User: A cysteine sits on a strand in this site on MraZ, a bacterial transcriptional regulator, and a minibinder is designed to cover it. Here are the sequences.

Target: MPDKDAIFGGEHPSTIDSKGRTCIPARFREALVQAFADERFVMTKARPISLGGERYARGLSVYPLSAWNDIKRRALANEGGYTSTQLDSIKRQFLNPAVECLADKLGRVLIPPSLRSHAGLERELWFVGMDGRFDIWSRDTYDRVNDQDEQNLPADLTAIGF

Starting binder: MKVKAKYYEDYGAYELEVVDDDGTVYTLAVFRDDEENVIHVYVDSLETGYEKFFHLDAEEFEGAETPEEALEIVVERAAELFENQ

Predicted structure:
């Protein structure tokens, strides 16, 4: 039985080799089996995070296959009520680049060159749990995202116990 | 410390099970990057939540004449990381 609050959690350092292979965290691979009964997942571009001006932090997002199929179904049905221009952008940014993946027996996946280049992935990576998905960031990009999040925190966090 | 090794020919890589003196089981996935002449190692223990990675540059394993000798170097380096957790 999956733990809803901890499906994909935590920050997990990893590395990527010159061919684009990286190890999916063992904890995340375990969650795919236990919570979704399917080790297949989909990798695509993460939603870009504005860093101010025209600069963006770019990374990857990874969804269990069933979660991705739900996202795709909702997008194609236009459940968000988007304009046709917005839907085309969603298709080009997120649906068309999506790649179905399966890690090998040792937990490695190949990140395709186009996605690797998009996210600037070299050597050191962070795998970051986001409950129902996980994201992949280069170390440098994740540092910038964290710096910005520090500045964007609400002034009052006591409602959640900080 | 006990070590078991399994080679996966399809992936050109080893999986090691390392059991430390306290009985904690670690899994090591060991991959060679021939283009950069580097050995990448990912270490995890699901029971404890331990996760680390490291690599060996060419000079760190150039004295290894067999895969077994290279794996011994990998295990020694991993043991140093276990001591720092």
């Amino acid at each position: 039985m999956p733990d809803k609050d901890a499906i994909f959690g935590g920050e997990h350092p990893s590395t990527i080799d010159s061919k684009g292979r990286t190890c999916i965290p063992a904890r995340f691979r375990e969650a795919l089996v236990q919570a979704f009964a399917d080790e297949r997942f989909v990798m695509t571009k993460a939603r870009p995070i504005s860093l101010g001006g025209e600069r963006y932090a770019r990374g990857l997002s990874v969804y269990p296959l069933s979660a991705w199929n739900d996202i795709k179904r909702r997008a194609l049905a236009n459940e968000g009520g988007y304009t046709s221009t917005q839907l085309d952008s969603i298709k080009r940014q997120f649906l068309n680049p999506a790649v179905e993946c399966l890690a090998d027996k040792l937990g490695r996946v190949l990140i395709p060159p186009s996605l690797r280049s998009h996210a600037g992935l070299e050597r050191e990576l962070w795998f970051v749990g986001m409950d129902g998905r996980f994201d992949i960031w280069s170390r440098d990009t994740y540092d910038r995202v964290n710096d910005q999040d520090e500045q964007n925190l609400p002034a009052d966090l006591t409602a959640i116990g900080f | 410390m006990k070590v078991k090794a399994k080679y996966y020919e399809d992936y050109g890589a080893y999986e090691l099970e390392v059991v430390d003196d306290d009985g904690t089981v670690y899994t090591l996935a060991v991959f060679r990057d021939d283009e950069e002449n580097v050995i990448h190692v990912y270490v995890d223990s699901l029971e404890t939540g331990y996760e680390k990675f490291f690599h060996l540059d060419a000079e760190e394993f150039e004295g290894a004449e067999t895969p077994e000798e290279a794996l011994e170097i990998v295990v020694e380096r991993a043991a140093e990381l276990f001591e720092n957790q």

How do the two meet?

Model: The binder presents a series of strands and loops to that cysteine, target Cys23, and its surroundings, which include the hydrophobic Leu106 and the polar Asp17 and Ser18. Every structure described here, and every gain, loss or tie, comes from computation rather than measurement. Each mutant is compared with the incumbent, the best design so far.

User: What does Y8I do to the starting binder?

Model: It ranks lower. Binder Tyr8, on the first strand, rests against target Lys105 and Leu106. With isoleucine there, no reliable pose emerges, so the new contacts are unknown. A shorter, branched side chain may be unable to cover that target loop as a flat ring does. The starting design remains the incumbent.

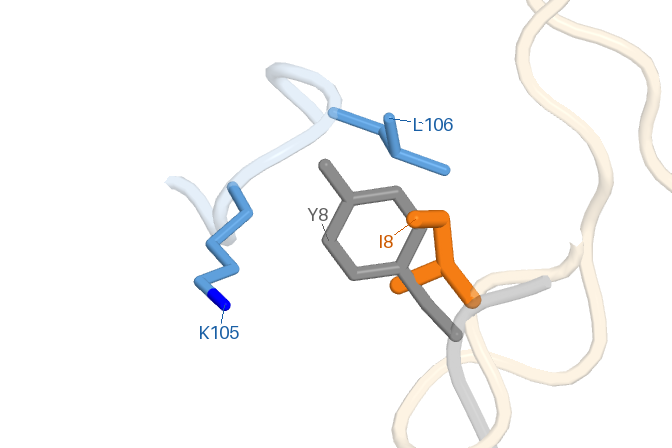
Y8I beside target Lys105 and Leu106, with the old side chain gray, the new one orange and target residues blue. Each close-up shows one of several predicted models, with close polar atoms joined by dashes; the text counts only contacts that most of the models share.

User: And F31L, on the third strand?

Model: This substitution is predicted to impair binding and is dropped. Binder Phe31 lies against target Cys23, Leu106 and Arg108, whereas the leucine mutant cannot be placed with confidence. Leucine keeps the hydrophobic character, so the position probably needs the size or shape of an aromatic ring.

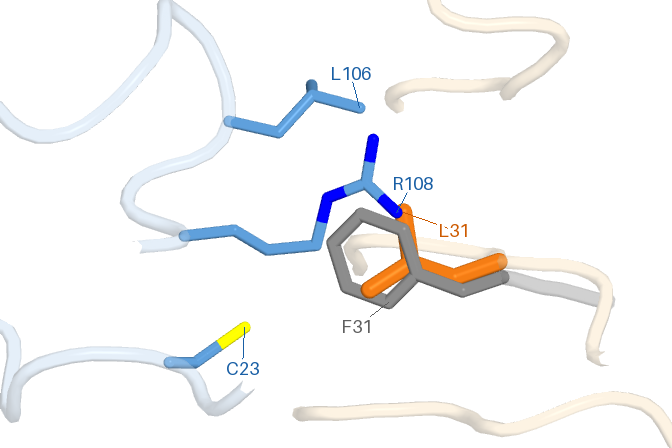
F31L with target Cys23, Leu106 and Arg108.

User: What about Y11L, in a binder loop?

Model: The mutant ranks higher and becomes the incumbent. Binder Tyr11 sits against target Asp104 and Lys105, with a backbone hydrogen bond to Arg108. Leu11 keeps the Asp104 contact and trades Lys105 for Leu106, though the backbone bond is not seen in this mutant. Elsewhere, binder Phe53 picks up target Glu124. Pairing leucine with leucine buries nonpolar surface, which plausibly explains the gain.

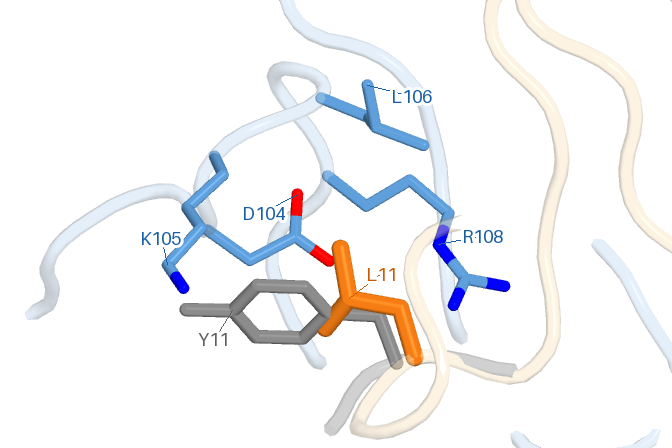
Y11L with target Asp104, Lys105, Leu106 and Arg108.

User: How do F31W and H55F fare together?

Model: They are predicted to stabilize the complex greatly, and both pass into the incumbent. Binder Trp31 keeps the packing on target Cys23 and Arg108, gives up Leu106, and hydrogen bonds to Asp17. Its indole NH is a donor that phenylalanine lacks. On the fifth strand, binder His55 has no consistent partner, while Phe55 settles against target Thr15 and Arg123. Binder Glu35 also gains packing on target Ser18, and binder His40 loses its packing on Thr15. Either substitution could help, and neither is tested alone, so the credit cannot be divided.

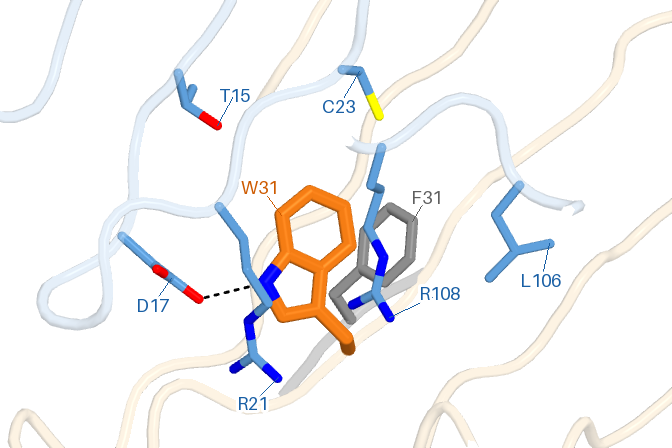
F31W with target Thr15, Asp17, Arg21, Cys23, Leu106 and Arg108.

User: What happens with A13I plus E35D?

Model: That mutant ranks far lower, and neither substitution is kept. On the second strand, binder Ala13 only grazes target Leu106 and Arg108, and Ile13 packs against both. However, binder Leu11 loses Leu106, and binder Leu46 loses a backbone hydrogen bond to target Arg27. Meanwhile, the binder's loop residue Glu35 hydrogen bonds to target Ser18 and leans on it, whereas the shorter Asp35 just brushes Ser18 and Lys19. Crowding by isoleucine, the reduced reach of aspartate, or both could be responsible.

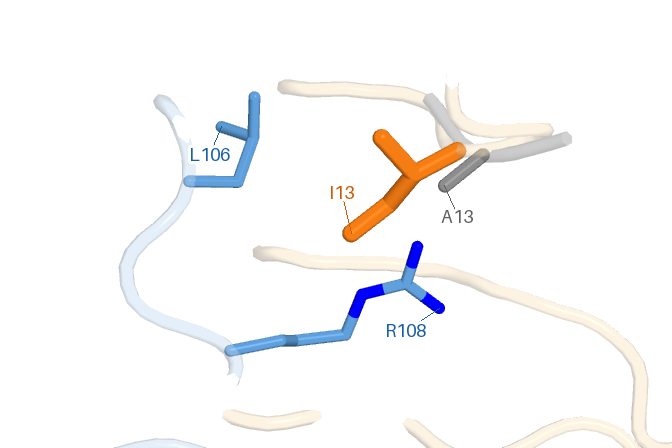
A13I with target Leu106 and Arg108.

User: What is the effect of E17D in the binder?

Model: Its rank is essentially unchanged, so the incumbent stands. This second-strand position makes no lasting contact with the target as either glutamate or aspartate. The charge is the same, and the shortening apparently costs nothing at the interface.

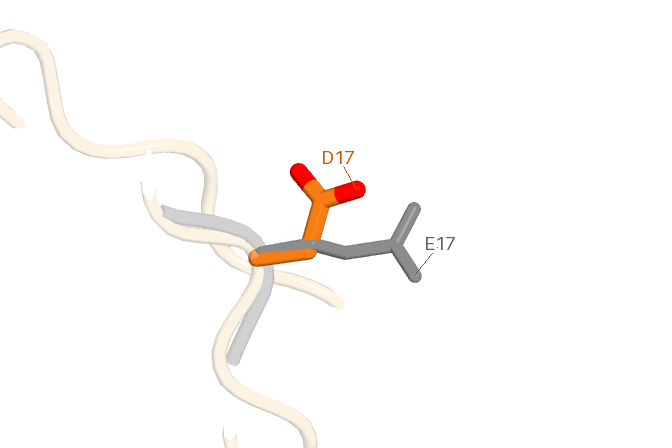
E17D, with no target residue near enough to be drawn.

User: And the charge reversal R32E?

Model: It is predicted to leave binding about the same and is not adopted. Binder Arg32, on the third strand, hydrogen bonds to target Arg21 through its backbone, and Glu32 does likewise. A backbone bond needs no particular side chain, which probably explains why the charge matters so little.

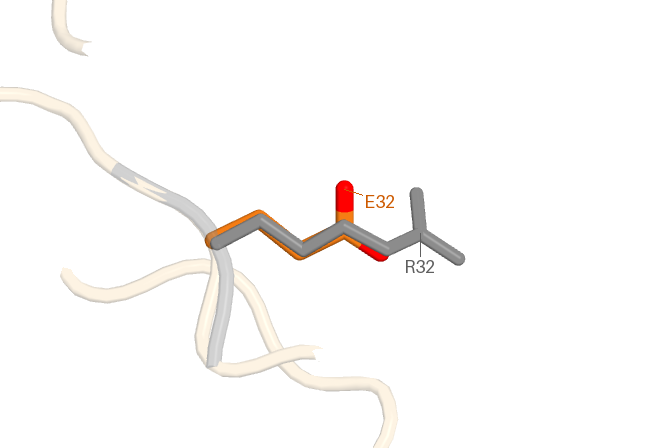
R32E, with no target residue close enough to be shown.

User: What does F55Y do?

Model: The mutant ranks level with the incumbent, so phenylalanine stays. Binder Phe55 touches target Thr15 and Arg123, while Tyr55 retains only Arg123. Binder His40 regains Thr15, binder Trp31 adds target Arg21, and binder Glu35 stops packing on Ser18. These shifts may cancel, and the added hydroxyl finds no hydrogen-bond partner on the target.

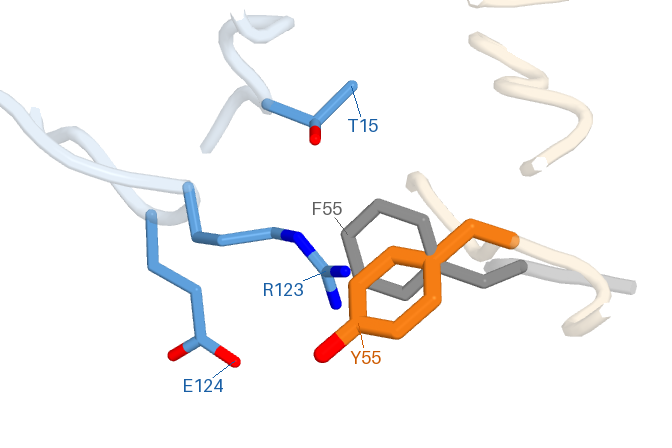
F55Y with target Thr15, Arg123 and Glu124.

User: How about Y14V, on the second strand?

Model: There is no appreciable change in rank, and the incumbent holds. Binder Tyr14 and Val14 both merely skim target Leu106, so this ring seems to contribute little. Binder Leu11 loses its Leu106 contact without an evident penalty, a reason not to attribute too much to that pairing alone.

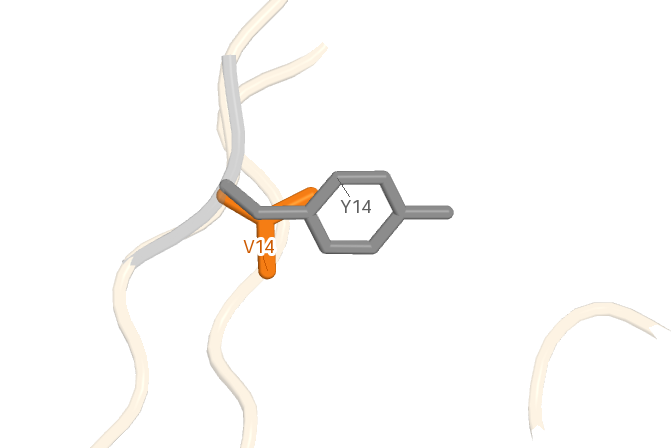
Y14V, with no target residue within drawing range.

User: And E51S, on the fifth strand?

Model: It is predicted to improve binding, and serine joins the incumbent. Binder Glu51 and Ser51 both hydrogen bond to target His12 and pack against it, so the local contacts do not explain the gain. The differences lie elsewhere. Binder Asp44 gains a hydrogen bond to the backbone of target Ala26, binder Glu47 gains a backbone bond to target Arg27, and binder His40 packs on Thr15 again. Binder Arg32 loses its bond to Arg21. A smaller, uncharged side chain may let the neighboring binder loop settle against the target helix.

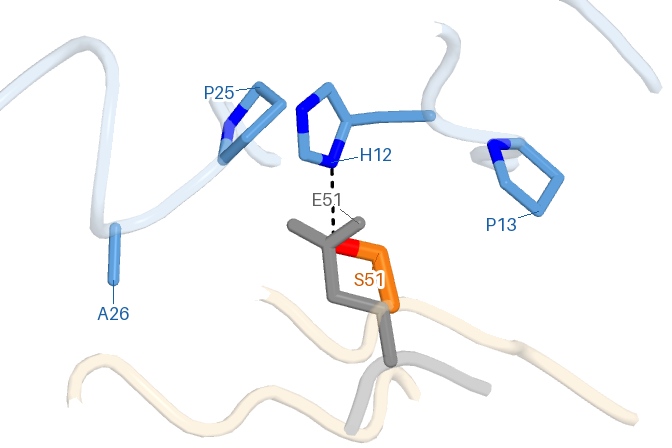
E51S with target His12, Pro13, Pro25 and Ala26.

User: What comes of E36Q?

Model: The substitution ranks about even and is left out. Binder Glu36, in a loop, packs on target Ser18 and forms a salt bridge with Arg123. Neutral Gln36 only brushes Ser18, Glu122 and Arg123, and binder Ser51 loses its packing on His12. The salt bridge appears dispensable, perhaps because water competes for both charges.

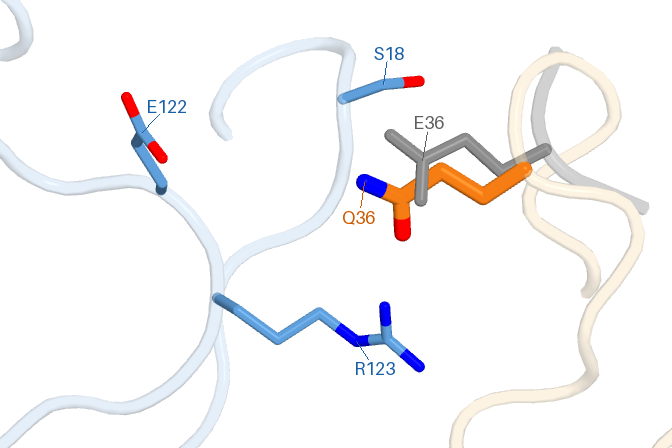
E36Q with target Ser18, Glu122 and Arg123.

User: What about D10E with V38E?

Model: The pair is predicted to leave the complex about as stable, and neither is retained. The binder's loop residue Asp10 scarcely reaches target Lys105, while the longer Glu10 forms a salt bridge with it. On the fourth strand, binder Val38 has no regular contact, and Glu38 pairs with target Arg123. Binder Glu36 loses its own bridge to that arginine, so this pairing looks like an exchange.

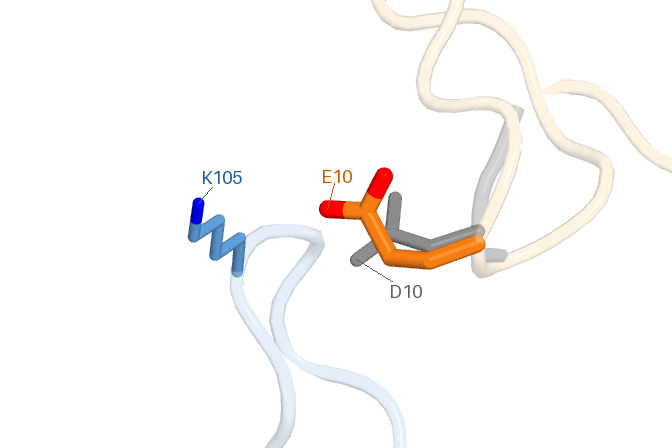
D10E with target Lys105.

User: And V38E alone?

Model: It ties with the incumbent, which is kept. Binder Glu38 again forms the salt bridge to target Arg123 that valine cannot make, and binder Glu36 again loses it. The two glutamates seem to compete for one partner. Since the outcome is the same with or without D10E, the Lys105 bridge apparently adds little as well.

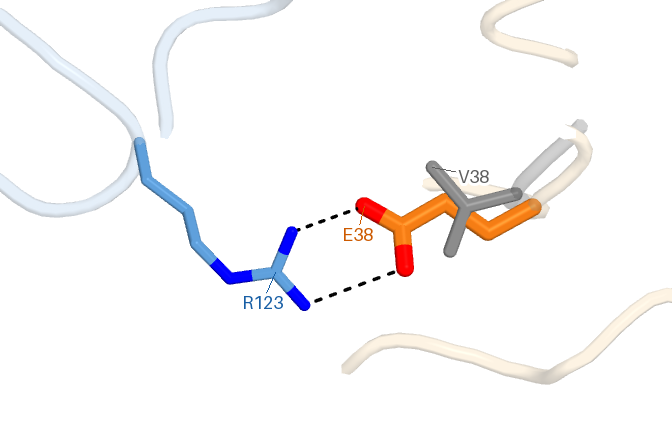
V38E with target Arg123.

User: What does Y42F do on the fourth strand?

Model: It is predicted to destabilize the complex, so tyrosine stays. Binder Tyr42 lies against target Ser14 and Cys23, and Phe42 keeps only Cys23. Binder Trp31 loses its hydrogen bond to target Asp17, binder Asp33 stops packing on Asp17, and binder Tyr8 loses Leu106. Binder Ala29 gains Leu106, and binder Asp33 and Glu35 form salt bridges with target Lys19, but these evidently do not compensate. The hydroxyl has no hydrogen bond to the target in the model, yet it may help seat the binder.

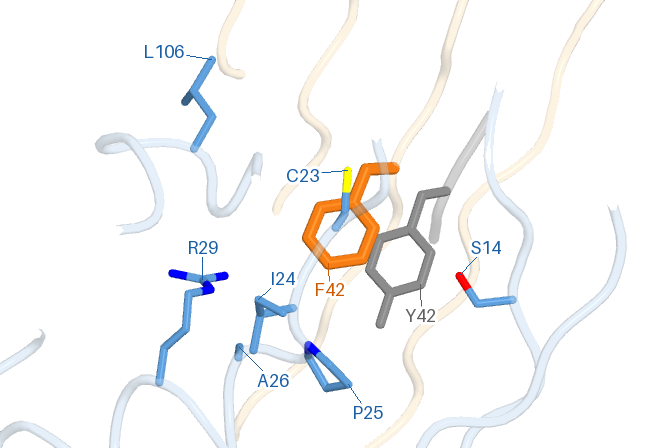
Y42F with target Ser14, Cys23, Ile24, Pro25, Ala26, Arg29 and Leu106.

User: And A29Y, on the third strand?

Model: This mutant ranks far lower and is discarded. Binder Ala29 sits lightly against target Cys23 and Leu106. Tyr29 packs on Leu106, but binder Asp33 loses packing on target Ser18, binder His40 loses a hydrogen bond to Thr15, and binder Ser51 loses packing on His12. Such scattered losses suggest that the ring is too large for the space and wedges the surfaces apart.

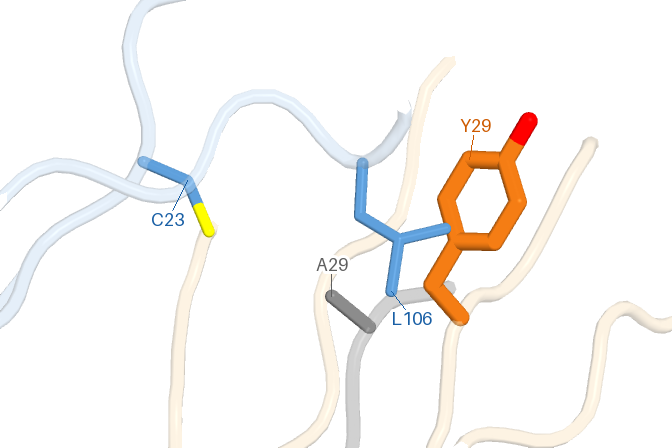
A29Y with target Cys23 and Leu106.

User: Which design comes out best overall?

Model: The incumbent carrying Y11L, F31W, E51S and H55F. It ranks far higher than the start, and its interface is predicted with confidence.

Final binder: MKVKAKYYEDLGAYELEVVDDDGTVYTLAVWRDDEENVIHVYVDSLETGYSKFFFLDAEEFEGAETPEEALEIVVERAAELFENQ

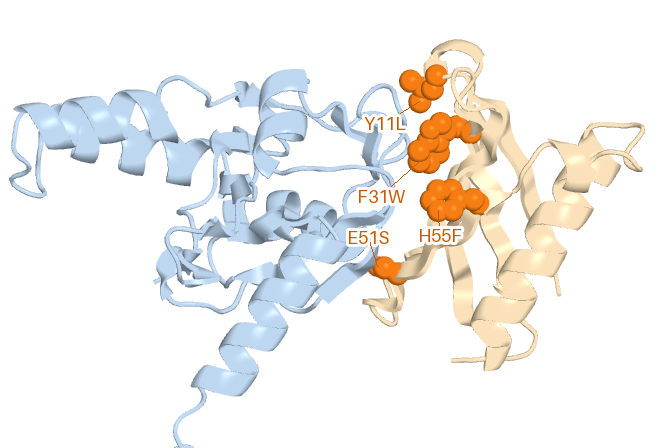
The whole final complex, with the target pale blue, the binder pale orange and the side chains that differ from the start as orange spheres.

User: So what does this target want from a binder?

Model: The predictions favor aromatic rings around target Cys23: tyrosine at binder position 42, and a large ring at 31, where tryptophan can also hydrogen bond to target Asp17. Against the target loop holding Leu106, they favor tyrosine at binder position 8 and leucine at 11. Binder Phe53 and Phe55 cover the region around target Thr15, and tyrosine serves equally well at 55. A small polar serine suits binder position 51, beside target His12. Binder Asp33 and Glu35 hydrogen bond to target Ser18, while the binder's stretch from Asp44 to Glu47 meets the target helix at Ala26 and Arg27.

Extra salt bridges to target Lys105 or Arg123 bring no predicted benefit, and binder positions 14, 17 and 32 tolerate the substitutions tried. The predictions argue against replacing the rings at binder positions 8 and 31 with smaller aliphatic side chains, removing the hydroxyl at 42, putting a bulky ring at 29, or combining a larger residue at 13 with a shorter acid at 35.